# Antibody Fv variants against an archaeal Mth938-like domain-containing protein

Target sequence: MEVEHYSFGRIRIGGRDYTSDVIVGPDFLKPNWWRKEGHRVFLEDIEEVFDLRPEVVVFGTGASGRVVVDDAVIEKLRNLGAEVIVERTDEAVKRYNKLLKAGRRVVLAAHLTC

Starting Fv, numbered sequentially along each chain: VH: EVQLVESGGGLVQPGRSLRLSCAASGFTSIDIGSNWVRQAPGKGLEWVSGIAIMTGKTSYADSVQGRFTISRDNGKNSLYLQMNSLRAEDTALYFCAKDVAPRGVPFHNFVWGQGTMVTVSS VL: QSELTQPRSVSGSPGQSVTISCTGSSSNFTGGLNVHWYQQHPGKAPKLLISGNSRRASGVPDRFSGSKSGNTASLTISGLQAEDEADYYCQSRGENPSEHVFGTGTDVTVL

Predicted complex (target, then binder):
Amino acid sequence: MEVEHYSFGRIRIGGRDYTSDVIVGPDFLKPNWWRKEGHRVFLEDIEEVFDLRPEVVVFGTGASGRVVVDDAVIEKLRNLGAEVIVERTDEAVKRYNKLLKAGRRVVLAAHLTC
Amino acid sequence: EVQLVESGGGLVQPGRSLRLSCAASGFTSIDIGSNWVRQAPGKGLEWVSGIAIMTGKTSYADSVQGRFTISRDNGKNSLYLQMNSLRAEDTALYFCAKDVAPRGVPFHNFVWGQGTMVTVSS
Amino acid sequence: QSELTQPRSVSGSPGQSVTISCTGSSSNFTGGLNVHWYQQHPGKAPKLLISGNSRRASGVPDRFSGSKSGNTASLTISGLQAEDEADYYCQSRGENPSEHVFGTGTDVTVL
């Protein structure tokens, strides 16, 4: 599923606007992605992603880049064969769409605000 | 190319148990999960149960929850379905189906076995 | 659980087009979950026709096409042929990766 638009606090996917954090892939959408800590990503926050077996995972760290992806998350995804990209959400959305259009099995996990 | 061969079907009485097996060969490069899908005579496809390859997380249709157990043996490339407390409405052809992602394709899909017939009758 | 609704049957003469709808009601389905299509001839296992709403599987003739808009996916068979007489199922993923939902199925008859 392509991201149609992103702005601070808002992301459009499949003709719908979401105002809470999301995880999205070619055949997967989790609205209201809640994390144990608001500015961190731990293994338990992305368990569903492991079973998608993505080629690439793109983390959107928010407009100000405040989200920190735990090293254990990066290591596990890489051990499962995924490339991991960590960027501010505006750049992460662009990269996700580009990889998706190139036929890659890519997942975006995006923090929409700060 | 993945080949899936089901076995263990047969005629059983209501209330009894049966265990289905599925042997996989011809390994694909990306395996997402394994599933049982059934089809009652003259009826449509009904997803029964699935197990994710990476985490082993299991899921069940409401109609079989608490009676059926999906399991696997990764060392033998085998999938199982333990069916307890069988009912007449469980009568169906049971397919093994793997959820696979082809290279260069961002989507995944089922690859199917030929099925094993389960008949639950007095 | 969500259900995907299809017409019970459709029919057409050789060379005509038929369209099979697949309608879901869940917010995830309407919001962008993809739909996959399978063909099943009598006594055979299902065979993939379309993945990701519109991508034809390898070896599938270009007379098969798929689309999805909002809560409805469609499979169109243009230039209907005798071998297209079969059952057709849509399928989508459930809430998590190990859950799946099949459509109610459509019997296509070639007149």

All structures and binding outcomes were computed predictions, not measurements.

## Step 1: light-chain N28→I/E95→M

Light-chain N28→I/E95→M left predicted binding about the same, so the starting design remained the baseline. N28 in CDR-L1 had only grazed target L29 and P31, and isoleucine made no lasting contact. Position 95 in CDR-L3 had no stable partner as either glutamate or methionine.

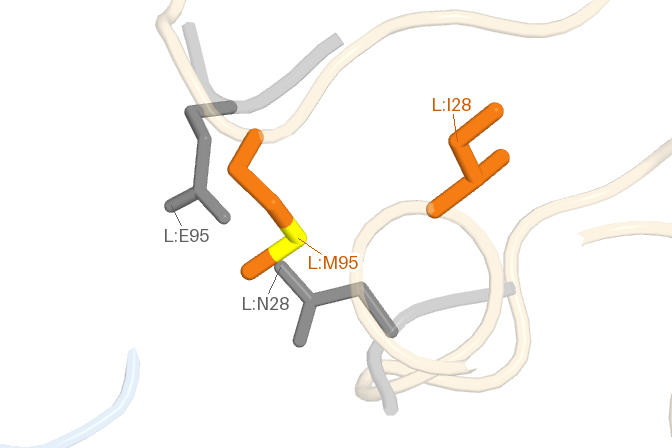
Light-chain N28→I/E95→M, with the old binder overlaid on the new pose, old side chains gray, new ones orange and no target residue (otherwise blue) near enough to draw. Here and below, any dashes link polar atoms that lie close in one sampled model; some don't hold up in repeat predictions, and the text doesn't count them.

## Step 2: light-chain G32→N

With light-chain G32→N, the Fv was predicted to bind better and became the baseline. This CDR-L1 glycine had merely brushed target M1, whereas asparagine packed against target R16 and hydrogen-bonded to Y18. Its amide probably supplied the reach and polarity to engage these strand residues. Light-chain L33 and P97 also gained packing on target F28 and E48, respectively, although light-chain N34 lost its backbone hydrogen bond to target D27.

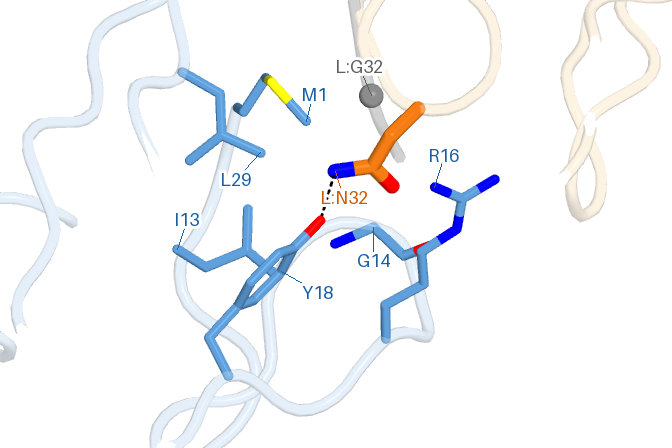
Light-chain G32→N with target M1, I13, G14, R16, Y18 and L29.

## Step 3: heavy-chain T55→Y / light-chain R93→T

Heavy-chain T55→Y / light-chain R93→T was predicted to bind far worse and was dropped. In CDR-H2, tyrosine reached target E47, F50 and K76 and kept the backbone hydrogen bond to D51, but gave up threonine's side-chain bond and packing there. In CDR-L3, the shorter T93 lost arginine's hydrogen bond to the target D27 backbone. Either loss could have outweighed the new contacts.

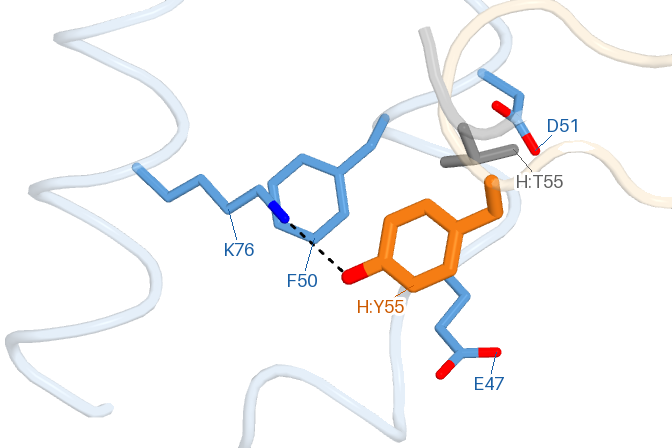
Heavy-chain T55→Y with target E47, F50, D51 and K76.

## Step 4: heavy-chain K57→H/F107→I

Predicted binding was far worse after heavy-chain K57→H/F107→I, and the baseline stood. Position 57 only skimmed target D51 either way. F107 in CDR-H3 had rested against target P26, a contact isoleucine did not maintain, and light-chain P97 came away from target D51 and L52. Aromatic rings stack well on proline, making the missing ring the likelier cause, though it was not tested alone.

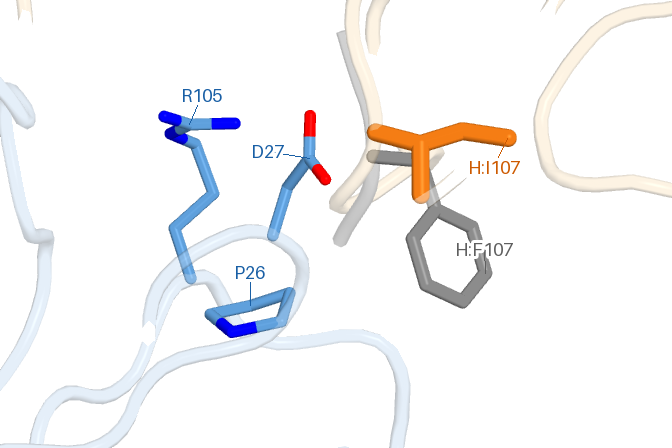
Heavy-chain F107→I with target P26, D27 and R105.

## Step 5: heavy-chain H108→Y / light-chain N34→A

Heavy-chain H108→Y / light-chain N34→A made little difference to predicted binding and was not kept. Tyrosine lost histidine's hydrogen bonds to target D27, but packed against D27, L52 and R105 and bonded to the L52 backbone. Alanine exchanged a hydrogen bond to the target P26 backbone for packing on D27, and light-chain R93 gained a salt bridge to that aspartate. Gains and losses apparently balanced.

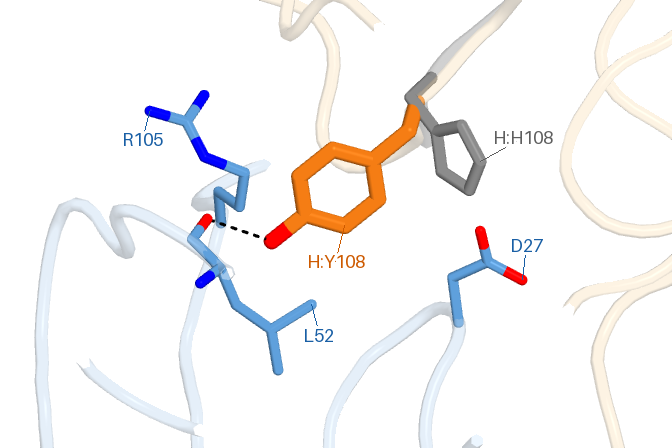
Heavy-chain H108→Y with target D27, L52 and R105.

## Step 6: light-chain N28→I/P97→L

The light-chain N28→I/P97→L variant was predicted to bind worse and was set aside. Position 28 lost a faint contact with target R16. In CDR-L3, leucine retained proline's packing on target F28, D51 and L52, but not E48. Light-chain L33 also left target F28, and light-chain H36 lost its hydrogen bond to target D27, suggesting that the disturbance spread beyond the replaced residues.

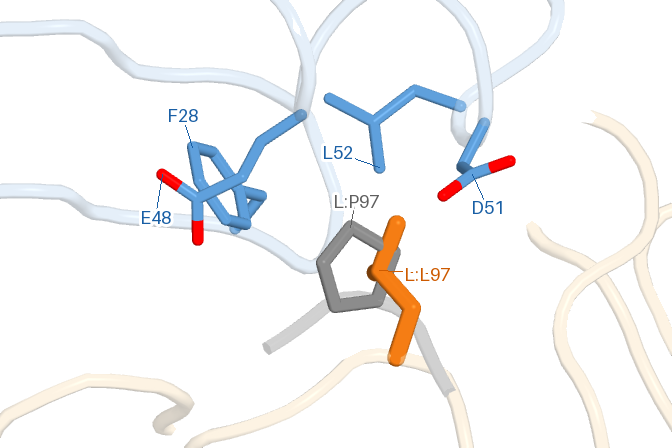
Light-chain P97→L with target F28, E48, D51 and L52.

## Step 7: light-chain G31→P/R93→T

Light-chain G31→P/R93→T gave far worse predicted binding and was discarded. Position 31 had no stable target contact before or after, while threonine again lost the bond to the target D27 backbone. Light-chain L33 and P97 also lost packing. This second setback involving R93→T suggested that the arginine mattered, although proline may also have strained CDR-L1.

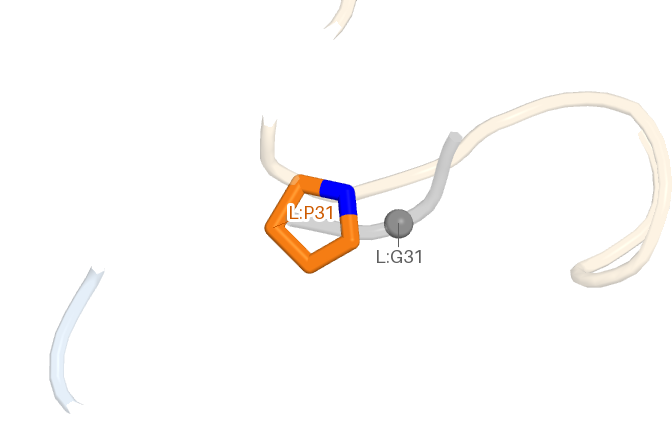
Light-chain G31→P, with no target residue near enough to draw.

## Step 8: heavy-chain T55→S/H108→S

Heavy-chain T55→S/H108→S was predicted to bind better, and both serines entered the baseline. S55 preserved the hydrogen bonds to target D51 without threonine's packing, and S108 kept only its backbone bond to target D27. Heavy-chain P106 gained a backbone hydrogen bond to target R105, while light-chain R93 came close to that arginine's like charge. These mixed changes did not clearly explain the improvement.

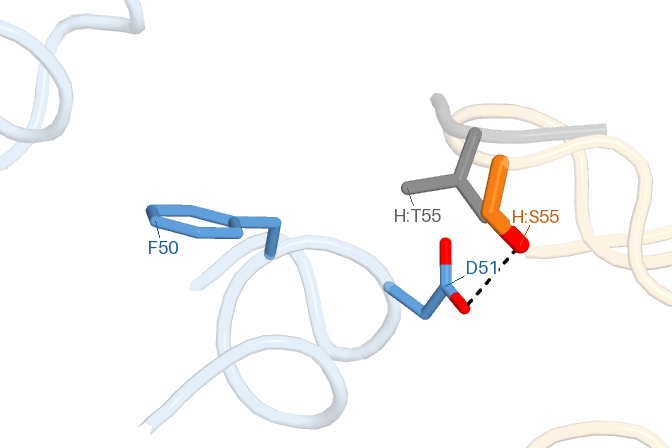
Heavy-chain T55→S with target F50 and D51.

## Step 9: heavy-chain I32→V / light-chain P97→L

Predicted binding held about level with heavy-chain I32→V / light-chain P97→L, and neither replacement was retained. The shorter valine in CDR-H1 lost packing on target R53 and only brushed D51 and R105. Leucine still lay against target F28, E48 and L52, though not D51, so this patch seemed able to accept another nonpolar side chain.

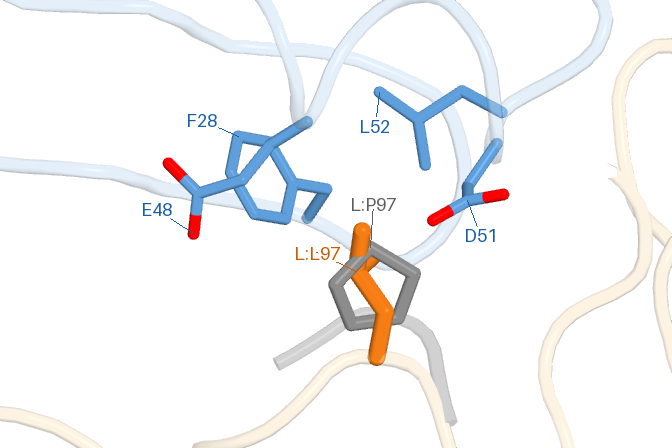
Light-chain P97→L with target F28, E48, D51 and L52.

## Step 10: heavy-chain I32→L

Heavy-chain I32→L was predicted to bind about as well as the baseline, which stayed in place. Leucine packed against target R53 as isoleucine had, consistent with their similar size and chemistry. Heavy-chain M54 gained a backbone hydrogen bond to target D51 but lost contact with target L80.

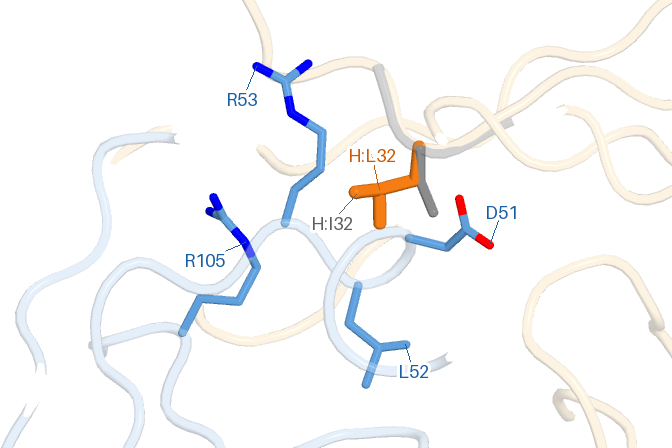
Heavy-chain I32→L with target D51, L52, R53 and R105.

## Step 11: heavy-chain A101→E

The single replacement heavy-chain A101→E made predicted binding far worse and was dropped. Glutamate kept alanine's packing on target R105 and added a salt bridge to it. However, heavy-chain P106 lost target L100 and G103, and heavy-chain S108 lost its backbone bond to target D27. Accommodating the larger, charged side chain probably displaced CDR-H3 at a cost the salt bridge could not repay.

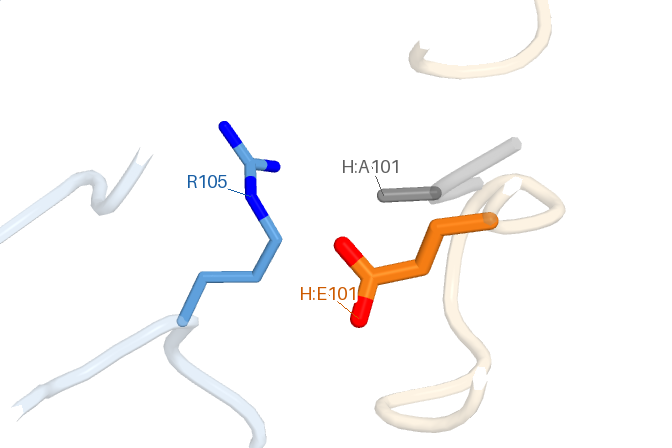
Heavy-chain A101→E with target R105.

## Step 12: light-chain L33→V/H36→Y

Light-chain L33→V/H36→Y left predicted binding essentially unchanged and was not carried forward. Valine fell short of target F28 and L29, the strand residues leucine had covered. Tyrosine maintained a hydrogen bond to target D27 and added packing there. That, with new contacts such as light-chain N32 against target L29, may have offset the loss.

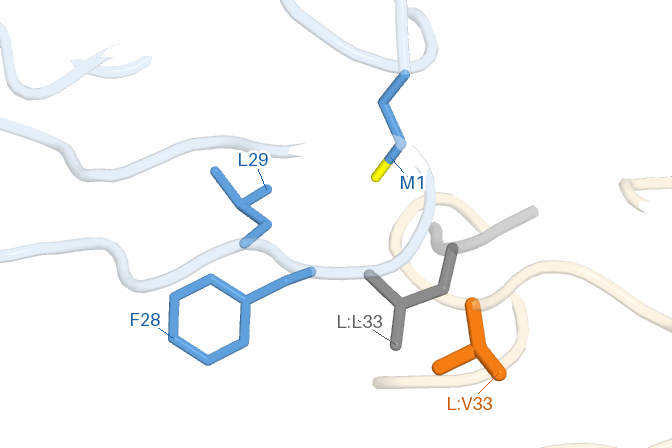
Light-chain L33→V with target M1, F28 and L29.

## Step 13: heavy-chain S55→T / light-chain F29→I

With heavy-chain S55→T / light-chain F29→I, the Fv was predicted to bind better and became the baseline. Restoring threonine's methyl group recovered packing on target D51 with the hydrogen bonds intact. In CDR-L1, isoleucine lay against target L29 as well as P31, where phenylalanine had engaged only P31. Light-chain R93 also no longer sat near target R105. Closer packing and less repulsion were plausible causes, but neither replacement was isolated.

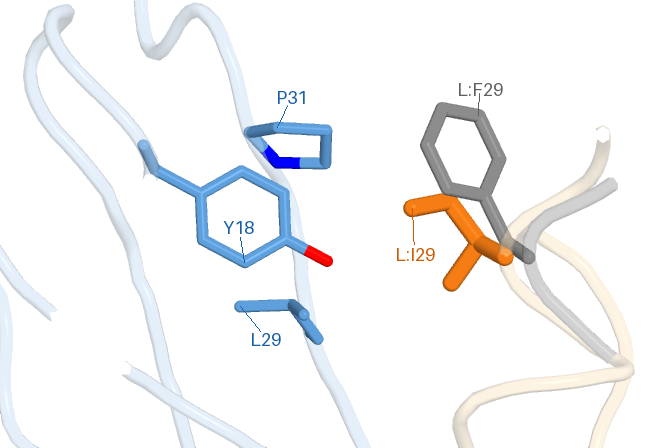
Light-chain F29→I with target Y18, L29 and P31.

## Step 14: heavy-chain G104→I/P106→N

Heavy-chain G104→I/P106→N was predicted to bind far worse and was discarded. G104 had grazed target G103, while P106 had nestled against target P26, L100 and G103. The variant could not be placed reliably on the target, so its contacts were unknown. Removing both a flexible glycine and a rigid proline may have changed the shape of CDR-H3.

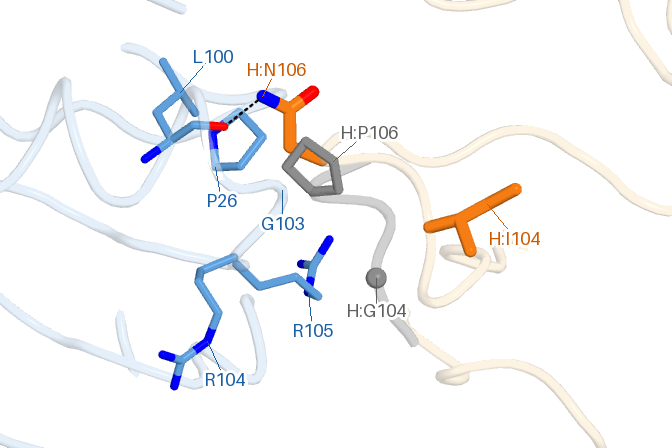
Heavy-chain G104→I/P106→N with target P26, L100, G103, R104 and R105.

## Step 15: heavy-chain S108→R / light-chain E95→H

Heavy-chain S108→R / light-chain E95→H worsened predicted binding, leaving the baseline as it was. Arginine kept the backbone bond to target D27 but formed no salt bridge, and histidine lost glutamate's glancing contacts with target F28 and E48. The cost may have been indirect, since light-chain N32 lost its hold on target I13 and G14, and light-chain P97 left target E48.

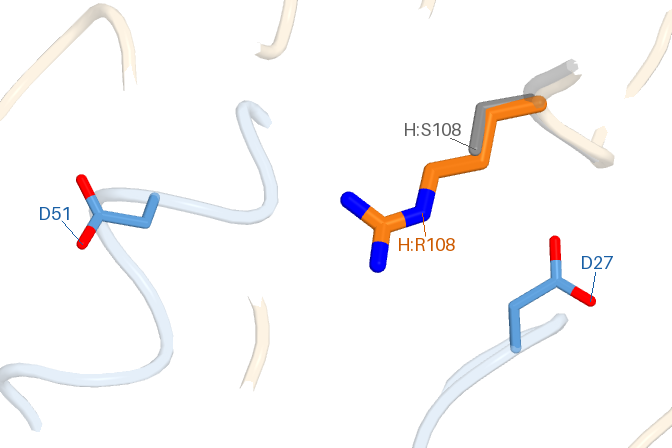
Heavy-chain S108→R with target D27 and D51.

## Step 16: heavy-chain G104→H / light-chain L33→W

After heavy-chain G104→H / light-chain L33→W, predicted binding was far worse, and neither replacement was kept. Histidine, like glycine, scarcely met target G103. Tryptophan held target F28 but not L29, light-chain I29 lost target L29 and P31, and light-chain S26 lost its backbone bond to target R16. The bulky indole may have unseated CDR-L1, though losing the CDR-H3 glycine could also have contributed.

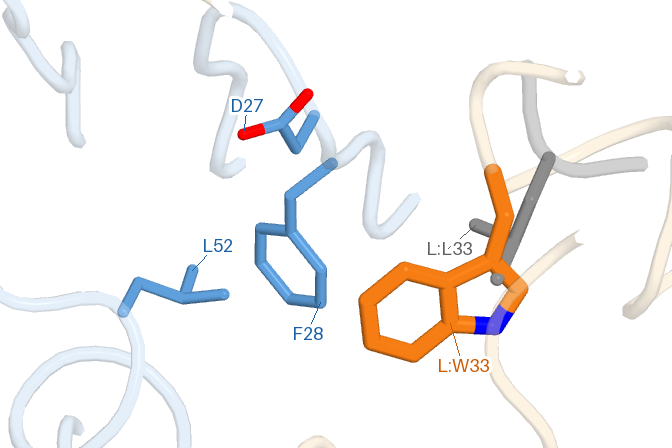
Light-chain L33→W with target D27, F28 and L52, the old binder overlaid on the new pose.

## The best design and what the predictions favored

The best design came from step 13 and was predicted to bind far better than the start. It carried heavy-chain H108→S and light-chain F29→I/G32→N.

Final Fv: VH: EVQLVESGGGLVQPGRSLRLSCAASGFTSIDIGSNWVRQAPGKGLEWVSGIAIMTGKTSYADSVQGRFTISRDNGKNSLYLQMNSLRAEDTALYFCAKDVAPRGVPFSNFVWGQGTMVTVSS VL: QSELTQPRSVSGSPGQSVTISCTGSSSNITGNLNVHWYQQHPGKAPKLLISGNSRRASGVPDRFSGSKSGNTASLTISGLQAEDEADYYCQSRGENPSEHVFGTGTDVTVL

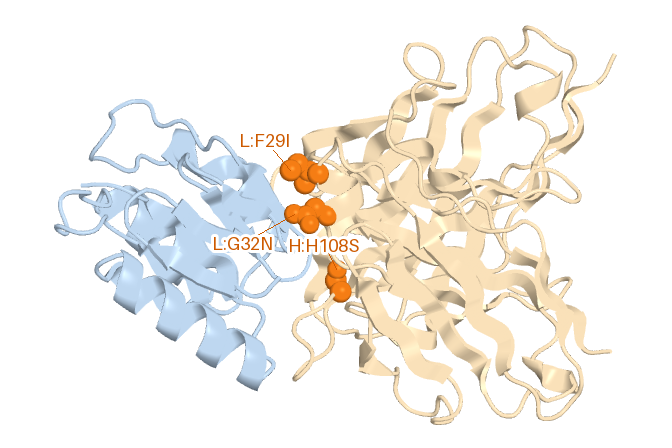
The final complex, with the target pale blue, the binder pale orange and side chains that differ from the start as orange spheres.

On the heavy chain, the predictions favored a small hydroxyl side chain at 55 for target D51, and isoleucine or leucine at 32 against target R53, with valine apparently tolerated. Heavy-chain M54, never varied, covered target F50, R53 and L80. CDR-H3 fared best with a small A101 beside target R105, glycine at 104, proline at 106 and an aromatic ring at 107 around target P26, and serine at 108 bonding through its backbone to target D27.

On the light chain, they favored asparagine at 32 for target R16 and Y18, the only gain traced to a single replacement. Medium aliphatic side chains at 29 and 33 suited target F28, L29 and P31, while proline at 97 met target F28, E48, D51 and L52. Light-chain N34, H36 and R93 supplied hydrogen bonds to the target P26–D27 loop.

The predictions disfavored glutamate at heavy-chain 101 despite its salt bridge. Less certainly, because the replacements came in pairs, they argued against large aromatics at heavy-chain 55 or light-chain 33, arginine at heavy-chain 108, and giving up light-chain R93 or heavy-chain G104, P106 or F107.